The target is a bacterial protein, D-alanine--poly(phosphoribitol) ligase subunit 2: METLLKILAELRPDVDFEENKELVDSGELDSFDIVSLVGELCEAYEIQIGAEDIIPENFNSVEAIMALVKRLQED

The starting binder is an antibody Fv: VH: QVQLQQSGPELVKPGASVKISCKASGYTFTSYDISWVKQRPGEGPEWIGRINPKSGRTSSTGKFKDKATLTADKSSNTAYIHLSSLTSEDSAVYFCARGDLLNTLLYWGQGTTLTVSS VL: DIQMTQSPASLSASVGEAVTITCRLSENRLAAVAWYQQKQGKSPQLLVYRDGKLGEGVPSRFSGSGSGTQFSLKINSLQPEDFGTYYCQHLLYEPYTFGGGTKLEIK

Predicted starting complex, target first:
């Protein structure tokens, strides 16, 4: 969790990630942000994120992103 | 219904510049990136770059960074590609396309034929 | 930059047959490929993307599969309208490179 919040704060210091539950759906995270975020998550957590995982439901909140990471770590 | 309507064919001289437009309708223009793709006769498509119409942020391949400039006008829902210092190698059909989070190109414009001829 | 090697370059098959087109990436860092069909003189049209999701209006005889560096598009029970050129495209990480294409002719 702390690693994820640090990644998010460095990516977009202007966004309140813990308050927003529609990060993708509201447009706060765009496709440029998603590409950077996926790269950083894969490196930090030593996971592989596939195309089937890159959907708004997995990125609309910090909780959703952390749940995705944990699922992929269990693979 | 998502539509991307491109400007008409262009015939220009070497060394000139051209600006091709892509007018979007049927969706919220600022919610999706617009990509540009080049295709020369008999060849496959070549991805040039993309623009986020909300922020104006762009990215393009190194091959095109000095050739193509991507812009968007939110008030007219129109994306543009500006091609400079034209040569015969720039003769192609240019497409705009709307991308998703992965840059999958779900909806395509009809294409704009550019002919660079002395 | 990631190179996309698409094979075969051309293919001829009969109506009702199944065909497979392959796209190989030069690096094992990528999660996804999209597949497009292009008719002569027309814009490309999305067929399959992500983990095999069909584009809007795309018949179920089209399917995509693959992982790592190798991805395939399969067309079951070819129809006359399936002739054209097929392209794969690298997704997620720039540059979004296309494969060289596969020209499909129906006998």
């Amino acid at each position: 969790m702390e690693t994820l919040l640090k990644i998010l704060a460095e990516l977009r210091p202007d966004v309140d990630f813990e308050e927003n539950k529609e990060l993708v759906d509201s447009g706060e995270l765009d496709s440029f942000d998603i590409v950077s975020l996926v790269g950083e998550l894969c490196e930090a957590y030593e996971i592989q994120i596939g195309a089937e995982d890159i959907i708004p439901e997995n990125f609309n909140s910090v909780e959703a992103i952390m749940a995705l990471v944990k699922r992929l770590q269990e693979d | 219904q998502v539509q991307l309507q491109q400007s008409g064919p262009e015939l220009v001289k070497p060394g000139a510049s051209v600006k091709i437009s892509c007018k979007a309708s049927g969706y919220t223009f600022t919610s999706y990136d617009i990509s540009w793709v080049k295709q020369r006769p008999g060849e496959g498509p070549e991805w040039i770059g993309r623009i986020n119409p909300k922020s104006g942020r762009t990215s393009s391949t190194g091959k095109f960074k000095d050739k193509a400039t991507l812009t968007a006008d939110k008030s007219s829902n129109t994306a543009y590609i500006h091609l400079s210092s034209l040569t015969s190698e720039d003769s192609a059909v240019y497409f705009c396309a709307r991308g998703d989070l992965l840059n999958t190109l779900l909806y395509w414009g009809q294409g704009t034929t550019l002919t660079v001829s002395s | 930059d990631i190179q996309m090697t698409q094979s075969p370059a051309s293919l001829s098959a009969s109506v009702g047959e199944a065909v497979t087109i392959t796209c190989r990436l030069s690096e094992n860092r990528l999660a996804a490929v999209a597949w497009y069909q292009q008719k002569q003189g027309k814009s490309p049209q999305l067929l399959v993307y992500r983990d095999g999701k069909l584009g809007e209006g795309v018949p179920s005889r089209f399917s995509g599969s693959g992982s790592g560096t190798q991805f395939s598009l399969k067309i079951n029970s070819l129809q006359p309208e399936d002739f054209g050129t097929y392209y794969c495209q690298h997704l997620l990480y720039e540059p979004y490179t296309f494969g060289g294409g596969t020209k499909l002719e129906i006998k």

The site combines a greasy patch (target Val24, Ile54 and Pro56) with a stretch running from Asp30 to Val35. Heavy-chain Leu101 and Leu102 cover the patch and nearby Ala51, while the heavy chain's CDR-H2 loop gathers around target Phe32. Residues are numbered sequentially along each chain.

Every structure and outcome here is a computed prediction, not a lab result.

## Heavy-chain Asp100

Could heavy-chain Asp100 to Ser give a tighter hold on the target? No, the predicted hold is looser. The aspartate only grazes target Ser31, yet the mutant has no reliable placement on the target. Asp100 may help shape its loop, CDR-H3.

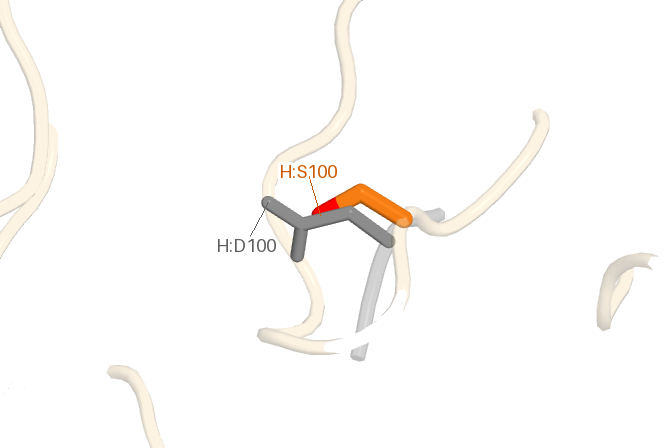
Heavy-chain Asp100 to Ser, overlaid on the earlier pose, with the old side chain gray, the new one orange and no target residue (blue in later views) near enough to draw. The close-ups each come from a single predicted structure, whose polar contacts are dashed; the text counts only contacts that most of the models share.

## Heavy-chain Thr58

How does heavy-chain Thr58 to Phe affect binding? Negligibly, the prediction says. Both side chains merely brush target Phe32, so the added ring finds no real partner.

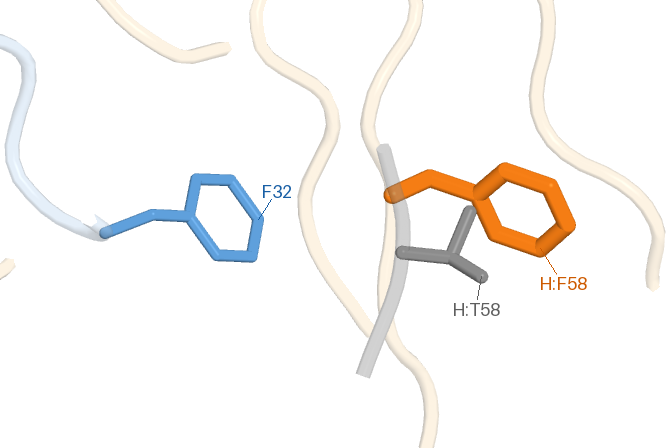
Heavy-chain Thr58 to Phe, with target Phe32.

## Light-chain Asp51

If only improvements are worth making, does light-chain Asp51 to Glu qualify? It doesn't; predicted binding is flat. The longer side chain stops resting against target Glu52, but the two negative charges remain close.

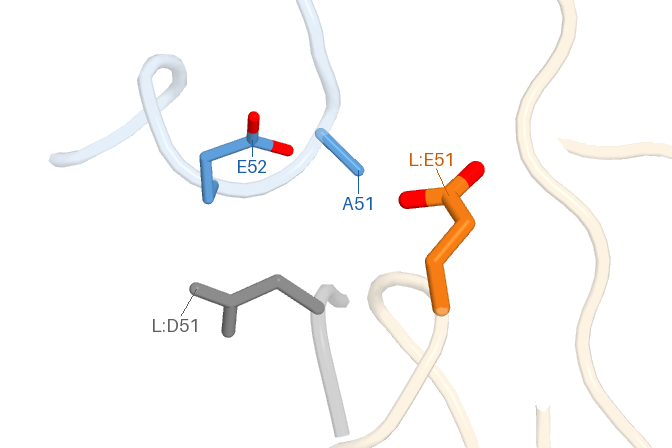
Light-chain Asp51 to Glu, with target Ala51 and Glu52.

## Light-chain Leu30

Could light-chain Leu30 to Glu tighten the hold? Yes, the modelled hold is tighter, and this mutant becomes the current lead. Leucine has no steady target contact, and glutamate only skims target Gln48. A polar residue may suit this rim position, but the contacts don't explain the gain.

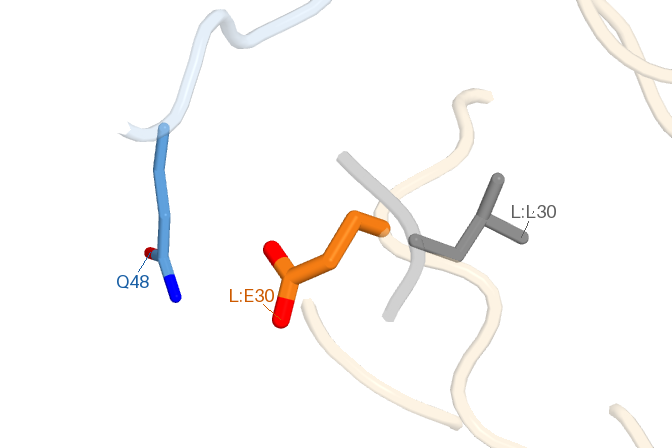
Light-chain Leu30 to Glu, with target Gln48.

## Light-chain Ala32 and Asp51

What is the impact of light-chain Ala32 to Phe together with Asp51 to Ala? Negative, by prediction. The ring turns a glancing contact with target Ala51 into a solid one, but heavy-chain Leu102 loses that same partner. The new alanine removes the like charge beside target Glu52 and makes no steady contact. Neither mutation can be blamed alone.

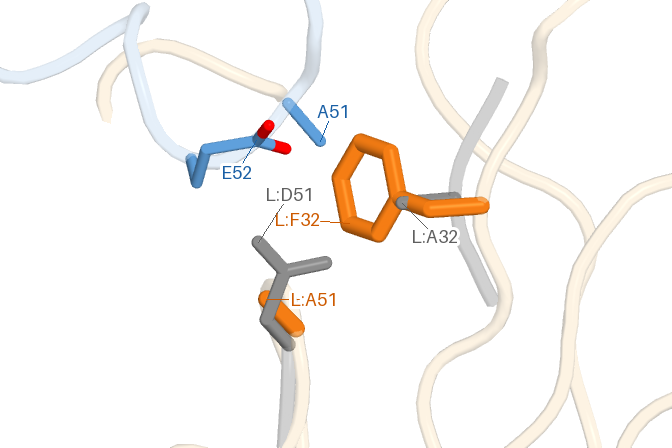
Light-chain Ala32 to Phe and Asp51 to Ala, with target Ala51 and Glu52.

## Heavy-chain Asp100 and light-chain Leu92

Does heavy-chain Asp100 to Tyr, paired with light-chain Leu92 to Ser, earn a place? It doesn't; predicted binding falls sharply, and the complex cannot be modelled with confidence. Serine gives up the greasy side chain that lay against target Ile54. Either change could be responsible, though both replacements of Asp100 now coincide with an uncertain pose.

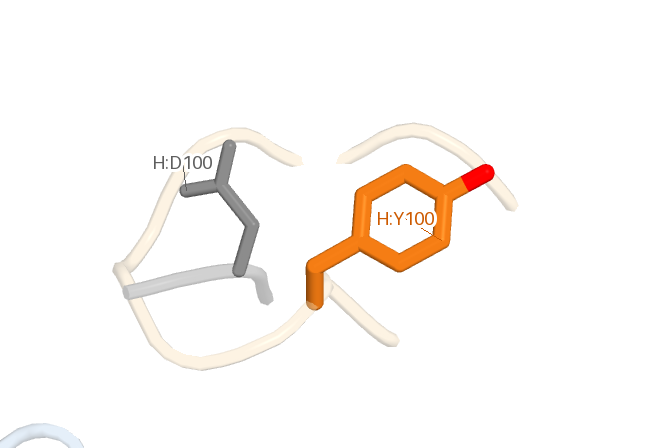
Heavy-chain Asp100 to Tyr, overlaid on the earlier pose, with no target residue close enough to draw.

## Heavy-chain Leu101 and Leu102

Could heavy-chain Leu101 to Tyr plus Leu102 to Phe strengthen the grip? No, it is expected to weaken. In the current lead, Leu101 nestles among target Val24, Ile54, Ile55 and Pro56. Tyrosine trades both isoleucines for Ser31, while the new phenylalanine keeps target Ile54 but loses Ala51. Light-chain Tyr93 also leaves target Val35. Together, the flat rings seem to fit less well than branched leucines.

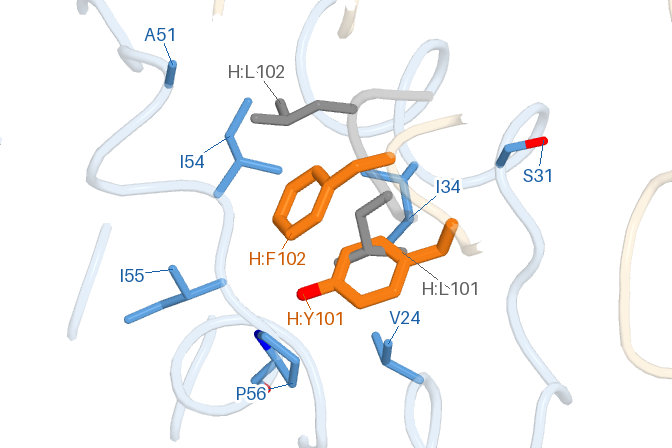
Heavy-chain Leu101 to Tyr and Leu102 to Phe, with target Val24, Ser31, Ala51, Ile54, Ile55 and Pro56.

## Heavy-chain Leu101

How does heavy-chain Leu101 to Trp change binding? For the worse, in the prediction. Tryptophan keeps all of leucine's partners and adds target Ile34, while heavy-chain Leu102 shifts from target Ala51 to Ile34. The bulky ring may be nudging the loop out of place; touching more residues need not mean fitting better.

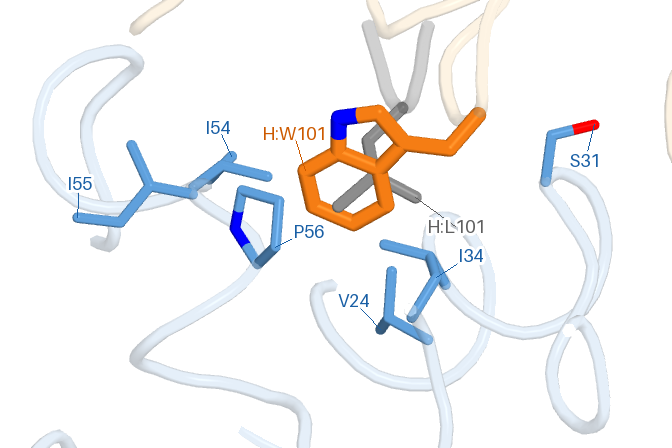
Heavy-chain Leu101 to Trp, with target Val24, Ile34, Ile54, Ile55 and Pro56.

## Heavy-chain Leu101 again

Is heavy-chain Leu101 to Arg worth making? It isn't; computed binding drops steeply, and no dependable pose emerges. Leucine's partners are all nonpolar, and burying a charge among them is probably costly.

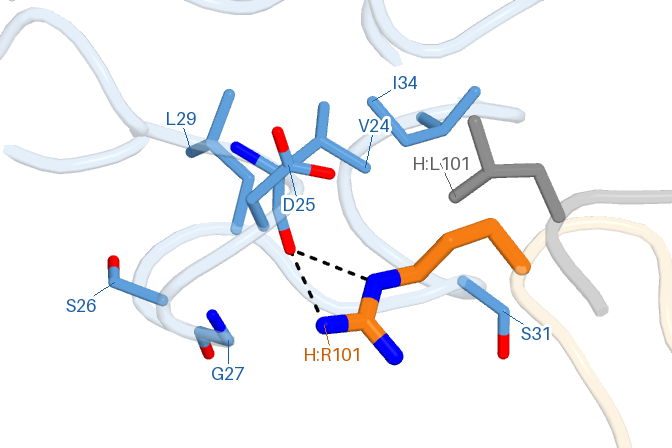
Heavy-chain Leu101 to Arg, with target Val24, Asp25, Leu29, Ser31 and Ile34.

## Heavy-chain Lys54

Could heavy-chain Lys54 to Asn give a firmer hold? No, the predicted hold stays similar. Lysine lies against target Gly27 and forms a salt bridge with Glu28, whereas asparagine hydrogen-bonds to the Gly27 backbone. One polar contact appears to stand in for another.

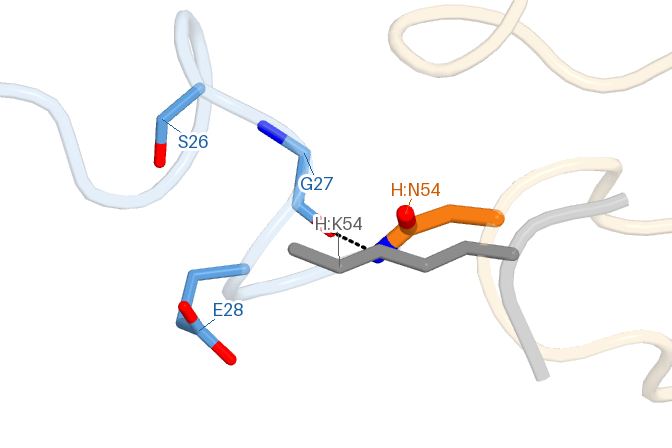
Heavy-chain Lys54 to Asn, with target Ser26, Gly27 and Glu28.

## Heavy-chain Ser59

What does heavy-chain Ser59 to Arg do to binding? Little, according to the prediction. Both residues sit against target Phe32, so the extra length brings no new partner. In the mutant, heavy-chain Arg57 also comes near a like charge, target Arg12.

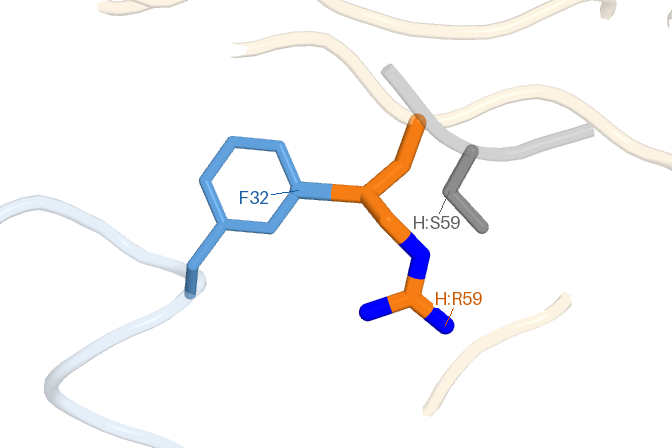
Heavy-chain Ser59 to Arg, with target Phe32.

## Heavy-chain Arg57

Does heavy-chain Arg57 to Ile make the cut? It doesn't; predicted binding goes far down, and the binder's placement becomes uncertain. Arginine does two jobs, lying along target Phe32 and forming a salt bridge with target Asp33. Isoleucine is shorter and uncharged, which likely explains the loss.

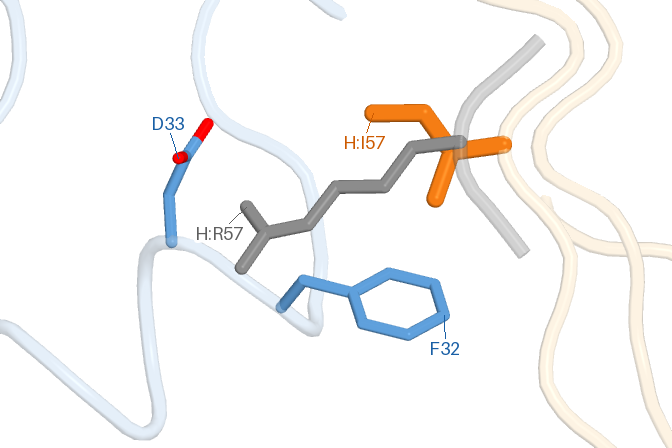
Heavy-chain Arg57 to Ile, with target Phe32 and Asp33.

## Heavy-chain Ser59 and light-chain Asp51

Could heavy-chain Ser59 to Asn with light-chain Asp51 to Asn improve the hold? No, the modelled hold loosens. The heavy-chain asparagine still meets target Phe32, while the light-chain one sheds the repulsion and only brushes target Ala51 and Glu52. The contacts offer no clear cause, but both mutants that neutralize light-chain Asp51 fare worse, each alongside another change.

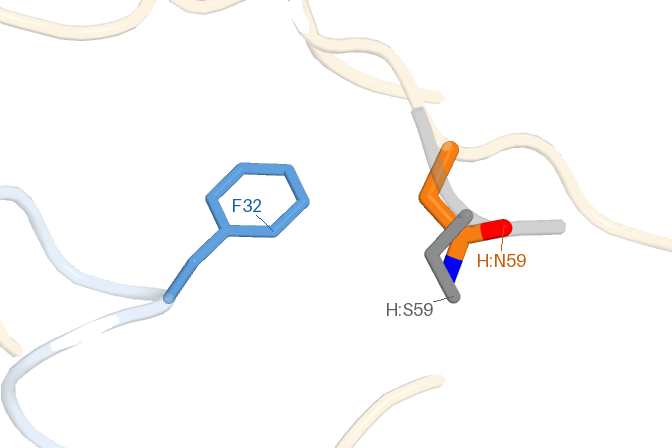
Heavy-chain Ser59 to Asn, with target Phe32.

## Heavy-chain Leu102

What is the effect of heavy-chain Leu102 to Arg? Strongly negative, by prediction, with no trustworthy pose. Leucine covers target Ala51 and Ile54, a nonpolar surface that presumably cannot satisfy a charge, even with target Glu52 nearby.

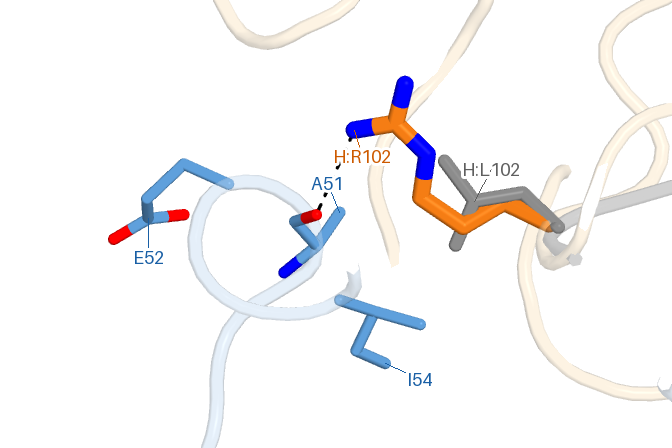
Heavy-chain Leu102 to Arg, with target Ala51, Glu52 and Ile54.

## Heavy-chain Thr104 and light-chain Ala32

Does heavy-chain Thr104 to Phe, combined with light-chain Ala32 to Phe, qualify as an improvement? It does; predicted binding rises greatly, and this mutant becomes the current lead. Where alanine just reached target Ala51, the light-chain ring spreads over target Gly50, Ala51 and Ile54. Light-chain Asp51 gains a hydrogen bond to the target's Ala51 backbone.

Some contacts go: heavy-chain Lys54 with target Glu28, heavy-chain Leu101 with target Pro56, and light-chain Leu92 with target Ile54. Heavy-chain position 104 has no steady target contact before or after, so any effect is probably indirect. The same light-chain ring fared worse alongside Asp51 to Ala, so the credit stays with the pair.

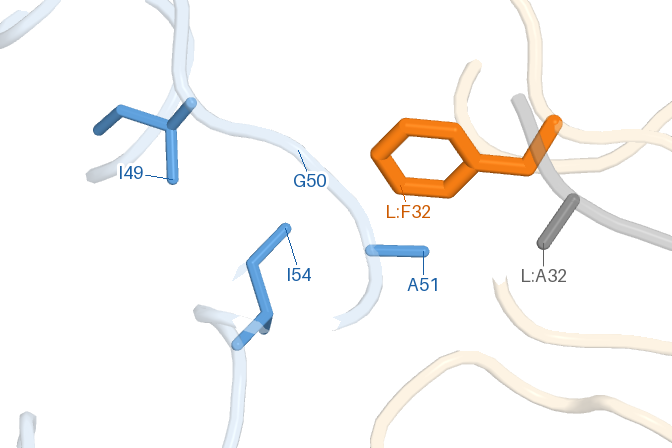
Light-chain Ala32 to Phe, with target Ile49, Gly50, Ala51 and Ile54.

## Heavy-chain Asn52 and light-chain Tyr96

Could heavy-chain Asn52 to Tyr plus light-chain Tyr96 to Trp tighten the hold? No, it is predicted to loosen. The new tyrosine leaves target Phe32 to lean on Asp30 and hydrogen-bond to the Gly27 backbone. Tryptophan loses a faint contact with target Val35. Uncovering Phe32 may be the cost, though the mutations aren't separated.

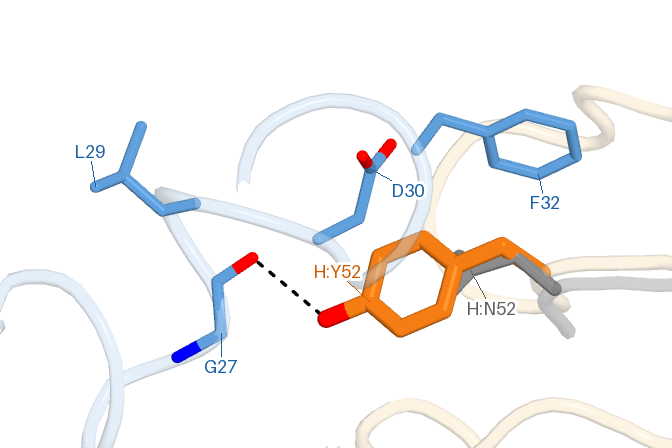
Heavy-chain Asn52 to Tyr, with target Gly27, Leu29, Asp30 and Phe32.

## What this target wants

The best design carries light-chain Leu30 to Glu, light-chain Ala32 to Phe and heavy-chain Thr104 to Phe. It is predicted to bind far better than the start, with moderate confidence in the interface.

Its sequence is: VH: QVQLQQSGPELVKPGASVKISCKASGYTFTSYDISWVKQRPGEGPEWIGRINPKSGRTSSTGKFKDKATLTADKSSNTAYIHLSSLTSEDSAVYFCARGDLLNFLLYWGQGTTLTVSS VL: DIQMTQSPASLSASVGEAVTITCRLSENREAFVAWYQQKQGKSPQLLVYRDGKLGEGVPSRFSGSGSGTQFSLKINSLQPEDFGTYYCQHLLYEPYTFGGGTKLEIK

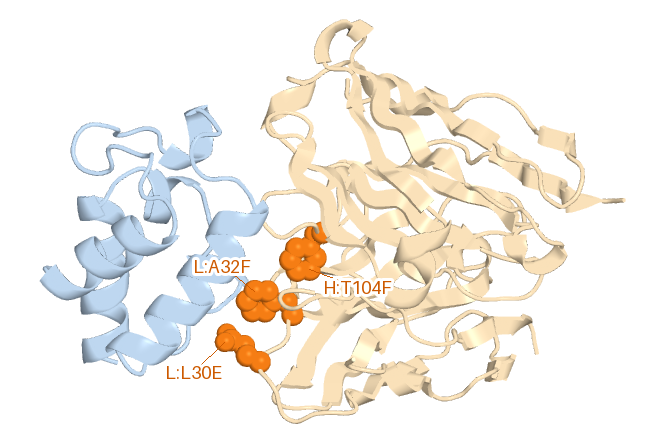
The final complex, with the target pale blue, the binder pale orange and the mutated side chains as orange spheres.

The predictions favor leucines at heavy-chain 101 and 102, covering target Val24, Ile34, Ala51, Ile54 and Ile55. Beside them they favor light-chain Phe32, paired with heavy-chain Phe104, and glutamate at light-chain 30.

Target Phe32 is best left surrounded by heavy-chain Arg50, Asn52, Arg57 and Ser59, with Arg57 also bridging to target Asp30 and Asp33. Heavy-chain Asp33, Arg50 and Asn103 supply hydrogen bonds to target Ser31, and light-chain Arg50 and Asp51 bond to the backbone around target Ala51. Heavy-chain 54, 58 and 59 each tolerate a swap without gain.

The predictions argue against arginine or aromatic bulk at the two heavy-chain leucines, and against replacing heavy-chain Arg57 or Asp100. More tentatively, they favor keeping an acid at light-chain 51, despite its closeness to target Glu52.